# Tuning a nanobody against a helical face of a DUF1722 protein

The starting design was a nanobody modelled against a mostly helical surface of a DUF1722 domain-containing protein from Streptococcus iniae. The structures and outcomes described here are computed predictions, and real binding may differ.

Target sequence: MIEKREKLLSEKLWAEYKYEVLSKCPRTYLQIREYLKNDFVEVAQVQFLISKAQELEENPFYVINASEHMWGYFKKVATNDEKEAFFALLEAYKKKEVNKQHIIQAFQKLLGKYPNAYLQNSSLLKISNDSLYQNLN

Starting nanobody: QVQLQESGGGLVQAGGSLRLSCAASGTNFRIEYMGWYRQAPGKERELVAGIDSDGGTGYADSVKSRFTISRDNAKNTVYLQMNSLKPEDTAVYYCAALIYSGSRKLYWGQGTQVTVSS

Computed backbone of the complex, before any changes:
């Protein structure tokens, strides 16, 4: 059925982008979650909503909230030192001493030690961390 | 960057046939799904037919048995054969493709007009 295929593709797309959307707009995050509860959905509508969120300017409160959600995947495996370093990094971000890319790099380092397939496929964590050098494409 | 180009639209009398084409071009991409959508004046866009990378197809009830979606992987092209056309099939037909190139994104063509006269 075309409806079942569209829902499968929509859920696959959503799983990849959900933390990027959460970091941009919690309202849109909830909107997509509610949309996906319907029996009939279209991948085009999910892509449209993701794109609308992607157009928004970075909001530090939303980035921190999304980061705290993603930290949940490491809560039971990370060392106390790693926990302290991560939350110190979030405070430095809040004070504008570091940028979002530093948070992304911290997650990439954690994923190297504590693999998680769901987070490794997240669009937010796939963003290049070498924008200064422009060598990663 | 991937681009989609539709062709094959036009004016046809009721009962006639048209074949739409959608060609994808670009570098370093995989097509996971291609679909045809249509939008008639004053109506919402609707999904008409889709085909995935393994050849699985699906159709809206309104076009089932009259429309056939197929693909040519060598040309990165998807076709919509439209038979037994009715005036209510009149719409702009859009090709869309879900494409992976490091991440997934839906790409749209510009649309092609299909007009079915009675």

Residues are numbered sequentially along each chain, without an antibody numbering scheme. The nanobody's CDR1, CDR2 and framework Leu47 covered the target's first helix around Ile2, Arg5, Glu6 and Leu9. CDR3 reached target Glu16 and Tyr17 and, with framework Trp108, a neighbouring helix carrying Ala44 and Gln47.

## CDR2 beside the first helix

The first variant changed Gly50 to Asp in CDR2, where the glycine had only grazed target Ile2. The modelled interaction got stronger, making this the best design so far. Asp50 lay against target Arg5 and formed a salt bridge with it, which probably outweighed repulsion from nearby Glu6.

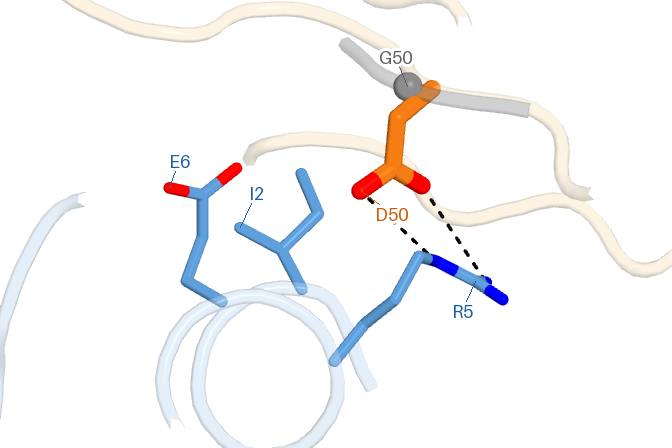
Gly50 to Asp beside Ile2, Arg5 and Glu6, with the old residue gray, the new one orange and target residues blue. These views use one predicted model apiece and draw its polar contacts as dashes; the text counts only contacts that most of the models share.

## CDR3 and its surroundings

Next came Lys105 to Leu, at a CDR3 position that just brushed target Gln47. This was predicted to be very damaging, and the model could not place the nanobody reliably. So faint a contact does not explain the loss.

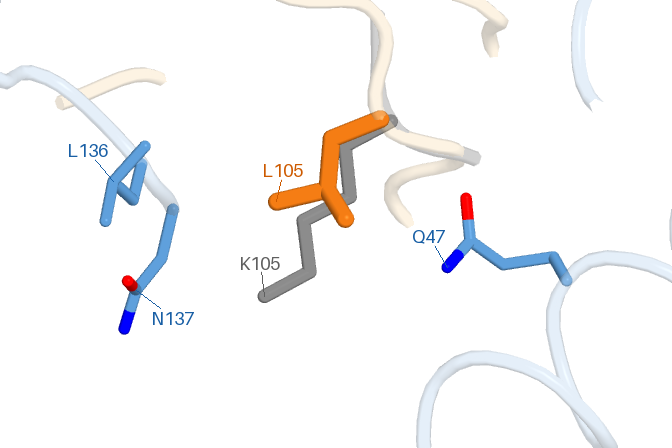
Lys105 to Leu near target Gln47, Leu136 and Asn137.

The following variant paired Ser103 to Arg with Leu106 to Gln. Ser103 had hydrogen-bonded to target Tyr17, while Leu106 rested on Ala44 and Gln47, bonding to the latter through its backbone. The predicted effect was positive, and both mutations were carried forward. Gln106 hydrogen-bonded to the backbone of target Ala44, but Arg103 made little contact. The nanobody also shifted, bringing its Tyr33 against target Val43 and its Tyr37 against Glu42. That reseating may have mattered, and neither mutation can be credited alone.

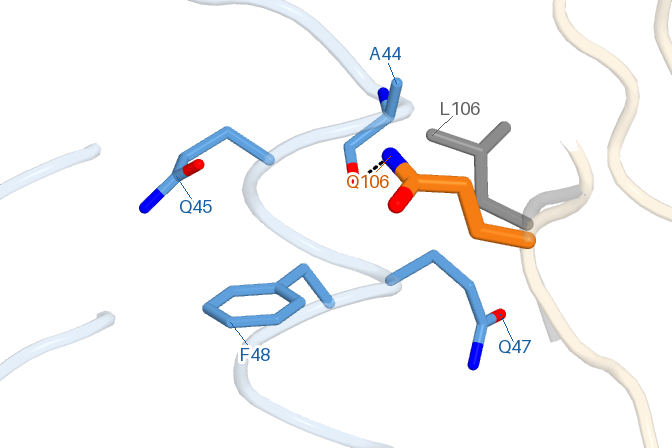
Leu106 to Gln near target Ala44 and Gln47, with the old binder overlaid on the new pose.

Ile51 to Phe and Asp52 to Tyr in CDR2 were then combined with Arg104 to Gln. Ile51 had skimmed target Arg5, and Asp52 formed a salt bridge with it. Arg104 lay against target Leu13 and Gln47, with hydrogen bonds to Tyr17 and Gln47. The variant scored below the best design so far. It docked differently, with Tyr52 at target Arg27 and Tyr62, Gln104 at Tyr29, Arg33 and His69, and Phe51 lacking a steady partner. Losing polar anchors in both loops may have released the earlier pose.

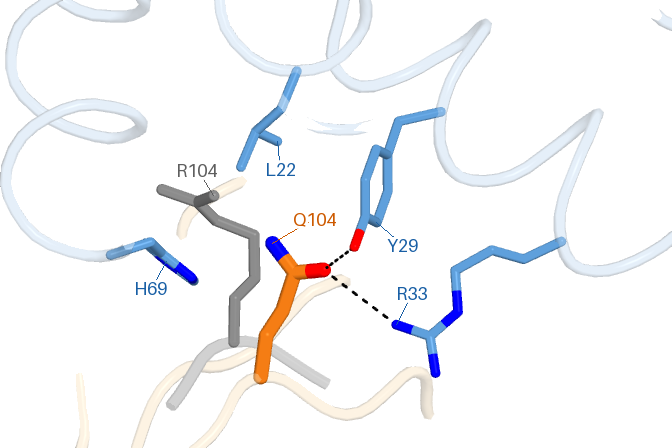
Arg104 to Gln near target Tyr29, Arg33 and His69, with the old binder overlaid on the new pose.

Arg104 to Thr, tried alone, replaced the same residue spanning target Leu13, Tyr17 and Gln47. It was expected to hurt and was not kept. Thr104 still touched Leu13, bonded to Glu16 and Tyr17 through its backbone, and made a further hydrogen bond to Glu16. However, the pose shifted, and the nanobody's Tyr33 lost target Glu6 and Val43. The cost may therefore have arisen elsewhere in the interface.

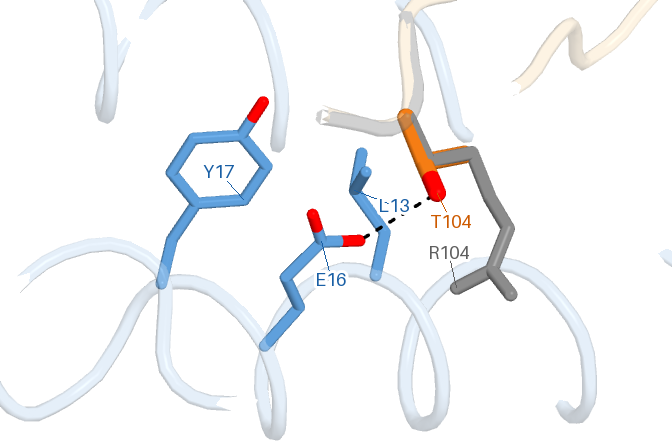
Arg104 to Thr among target Leu13, Glu16 and Tyr17, with the old binder overlaid on the new pose.

Another variant combined Tyr59 to Trp in CDR2 with Lys105 to Tyr. Both original residues were peripheral, Tyr59 near target Ile2 and Lys105 near Gln47 and Ser51. The predicted effect was strongly negative, with no dependable docking. The contacts offer no explanation, although both variants that replaced Lys105 fared similarly.

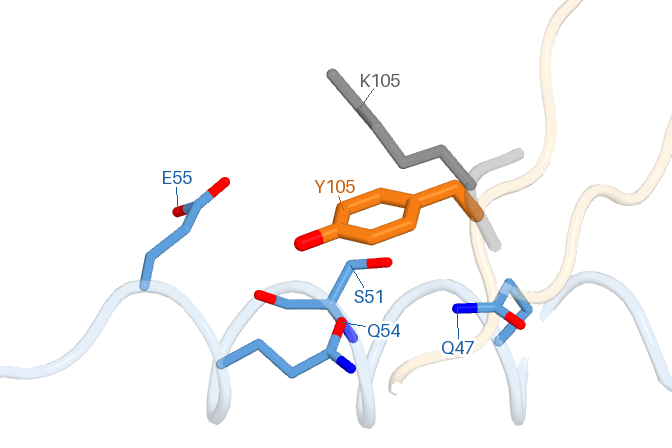
Lys105 to Tyr near target Gln47, Ser51 and Gln54, overlaid on the earlier pose.

## CDR1, CDR3 and the target's glutamates

Tyr33 to Arg in CDR1 was tried with Arg104 to Thr and Gln106 to Leu. Tyr33 had hydrogen-bonded to target Glu6 and leaned on Leu9 and Val43. Arg104 still spanned target Leu13, Tyr17 and Gln47, and Gln106 sat on Ala44. The combination was predicted to be advantageous and became the best design so far.

Arg33 formed a salt bridge with target Glu6 while staying against Leu9. Thr104 bonded to Glu16 and Tyr17, and Leu106 regained Gln47. In the shifted pose, the nanobody's Arg103 lay along target Tyr17 and Ser123 and paired with Glu20. Since Thr104 alone had scored lower, the gain depended on one or both accompanying mutations. Arg33 plausibly held Glu6 where tyrosine had let go.

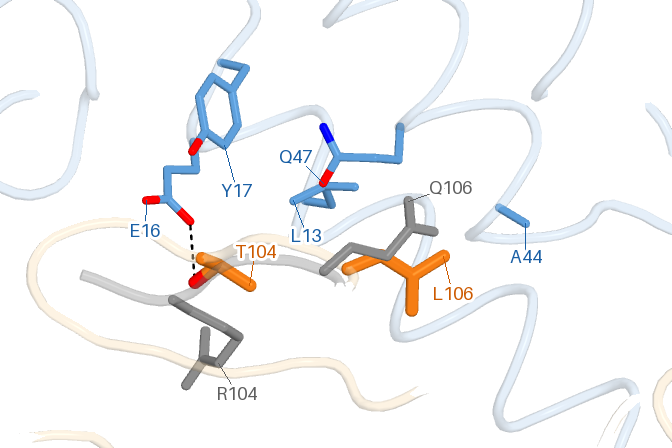
Arg104 to Thr and Gln106 to Leu near target Leu13, Glu16, Tyr17, Ala44 and Gln47, with the old binder overlaid on the new pose.

Arg33 to Tyr and Arg103 to Ser then restored the starting residues at the positions paired with target Glu6 and Glu20. The modelled interaction got much weaker. Tyr33 hydrogen-bonded to Glu6 and touched Arg5 and Leu9, while Ser103 hardly reached Glu16 and Tyr17. Losing the salt bridges is the likely cause, though their shares cannot be separated.

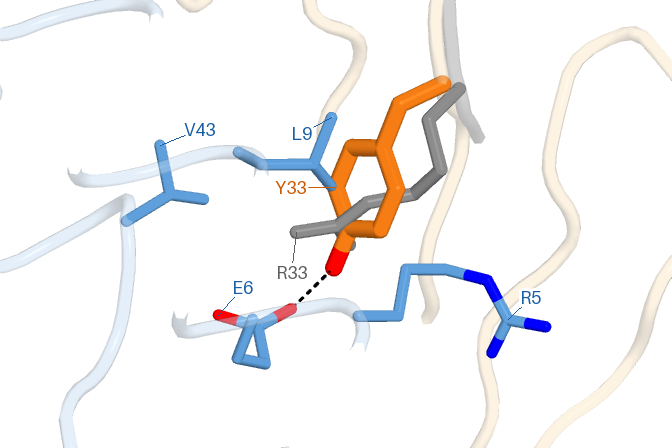
Arg33 to Tyr among target Arg5, Glu6, Leu9 and Val43.

Asp50 to Gly came with Arg103 to Gly. Asp50 had contacted target Ile2 and Arg5, and Arg103 had engaged Tyr17, Glu20 and Ser123. The pair was expected to hurt badly, and no reliable complex emerged. Glycine has no side chain to replace either charge pairing, and it may also have loosened CDR3.

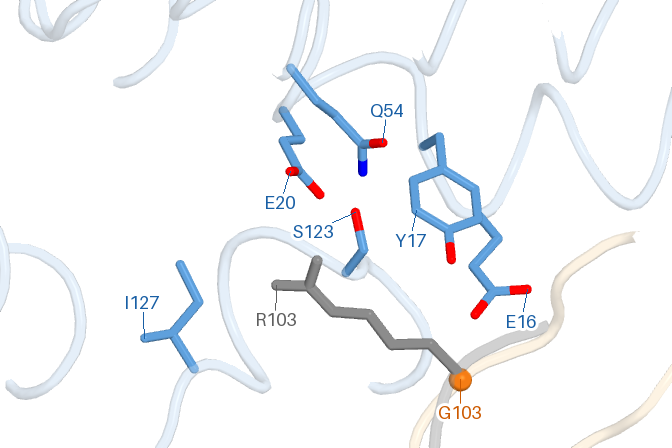
Arg103 to Gly near target Tyr17, Glu20 and Ser123, overlaid on the earlier pose.

## Across the loops

The next variant carried Gly58 to Arg, Thr104 to Val and Leu106 to Gly. Gly58 had lightly touched the target's N-terminal end, Thr104 engaged Leu13, Glu16 and Tyr17, and Leu106 covered Ala44 and Gln47. It scored far below the best design so far, with its placement uncertain. Valine lacks threonine's hydroxyl and glycine lacks leucine's nonpolar surface, so either could have contributed.

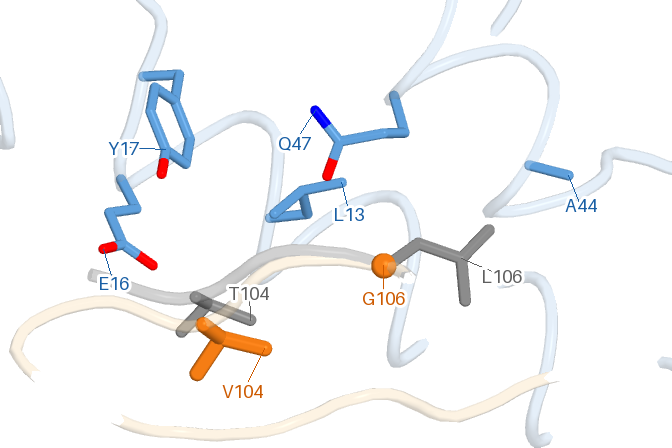
Thr104 to Val and Leu106 to Gly near target Leu13, Glu16, Ala44 and Gln47, overlaid on the earlier pose.

Arg33 to Lys and Asp50 to Glu, at the partners of target Glu6 and Arg5, were combined with Gly102 to Val, which lay at the edge of target Lys126. The predicted effect was sharply negative, leaving no trustworthy pose. The charges were preserved, so side-chain geometry may matter, or valine may have strained a turn in CDR3.

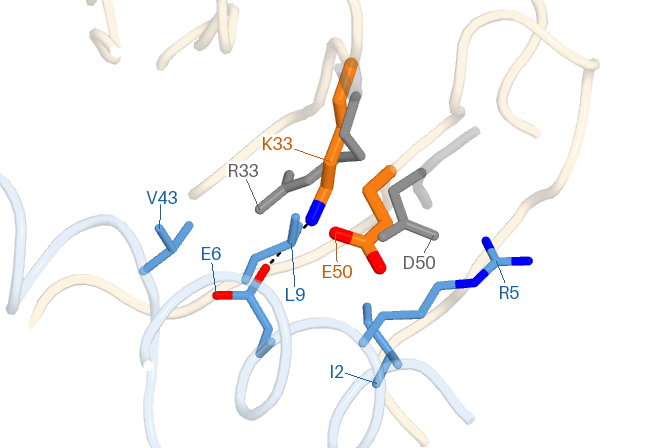
Asp50 to Glu and Arg33 to Lys near target Ile2, Arg5, Glu6 and Leu9.

Arg33 to Glu, Thr57 to Ile and Thr104 to Ile followed. Arg33 had paired with target Glu6, Thr57 brushed Met1 and Arg5, and Thr104 bonded to Glu16 and Tyr17. These were predicted to be highly damaging, and the docking became uncertain. Glu33 would face a like charge in Glu6, a plausible problem that this variant did not isolate.

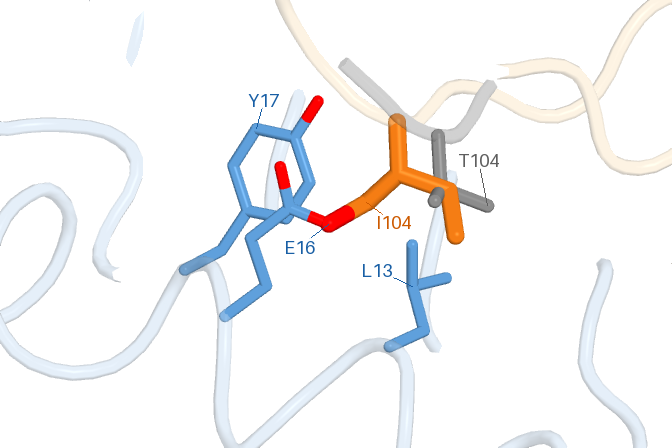
Thr104 to Ile beside target Leu13, Glu16 and Tyr17.

Another combination was Asp52 to Gly, Arg103 to Tyr and Leu106 to Thr. The old residues had paired with target Arg5, paired with Glu20, and covered Ala44 and Gln47, respectively. The modelled interaction got far weaker, without a credible pose. Giving up charge pairings and nonpolar contact together probably left too little support.

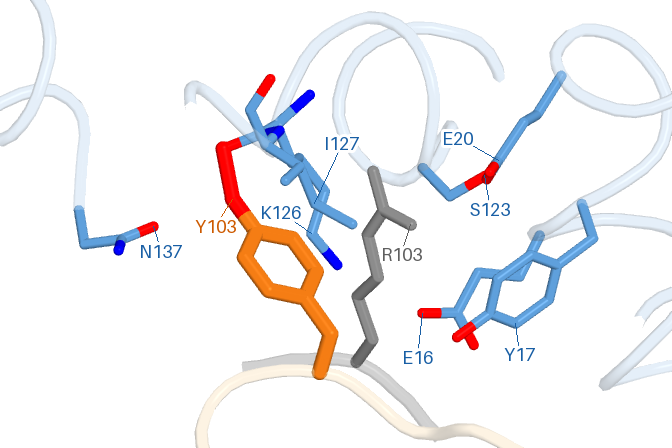
Arg103 to Tyr near target Tyr17, Glu20 and Ser123.

Tyr59 to Leu and Gly102 to Asn, on the fringes of target Ile2 and Lys126, accompanied Thr104 to Lys beside Leu13, Glu16 and Tyr17. The variant was expected to hurt greatly, and the model settled on no convincing arrangement. Lysine might seem suited to Glu16, and the contacts do not reveal which mutation was responsible.

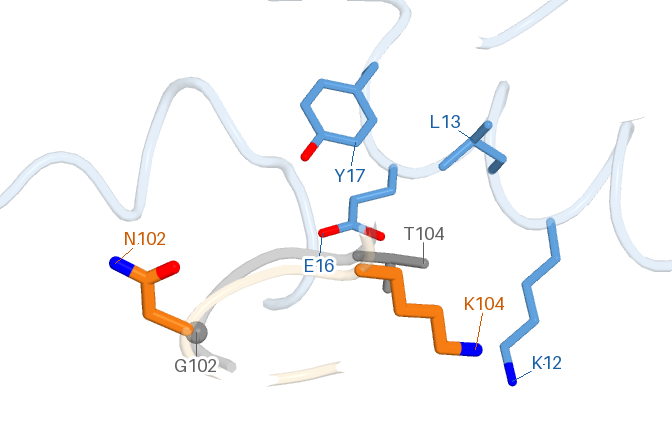
Thr104 to Lys and Gly102 to Asn near target Lys12, Leu13, Glu16 and Tyr17, overlaid on the earlier pose.

Thr104 to Trp changed that same contact with target Leu13, Glu16 and Tyr17 by itself. It scored far below the best design so far. The nanobody docked differently, with Trp104 against target Ala88 and Leu89 and hydrogen-bonded to the backbone of Ala85. The broad, rigid indole probably fitted poorly where threonine had sat.

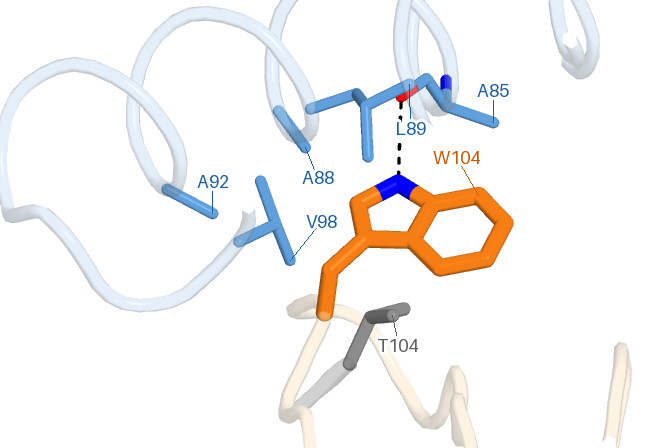
Thr104 to Trp near target Ala85, Ala88 and Leu89, with the old binder overlaid on the new pose.

## What this target wants

The best design overall carried Tyr33 to Arg, Gly50 to Asp, Ser103 to Arg and Arg104 to Thr, with Leu106 restored. It scored far above the start, with a confidently predicted interface.

Final nanobody: QVQLQESGGGLVQAGGSLRLSCAASGTNFRIERMGWYRQAPGKERELVADIDSDGGTGYADSVKSRFTISRDNAKNTVYLQMNSLKPEDTAVYYCAALIYSGRTKLYWGQGTQVTVSS

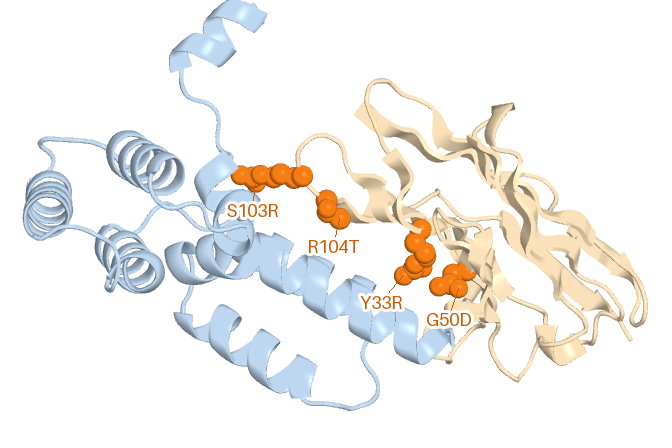
The final complex, with the target pale blue, the nanobody pale orange and the changed side chains as orange spheres.

The predictions favor matched charges around a nonpolar patch. Binder Asp50 and Asp52 met target Arg5, while binder Arg33, Arg45 and Arg103 met Glu6, Glu42 and Glu20, respectively. Of these, only Asp50 was shown to help as a lone mutation. Binder Leu47, Leu98, Leu106 and Trp108 supplied nonpolar contact with target Ile2, Leu9, Val43 and Ala44. A small, polar threonine at binder position 104 suited target Glu16 and Tyr17, but was favored only in combination with other mutations.

The predictions argue against tryptophan at 104 and against replacing Lys105, despite its slight contact. Less certainly, because those mutations came in groups, they discourage removing or reshaping the charged anchors, shrinking Leu106, or substituting Gly102 and Tyr59.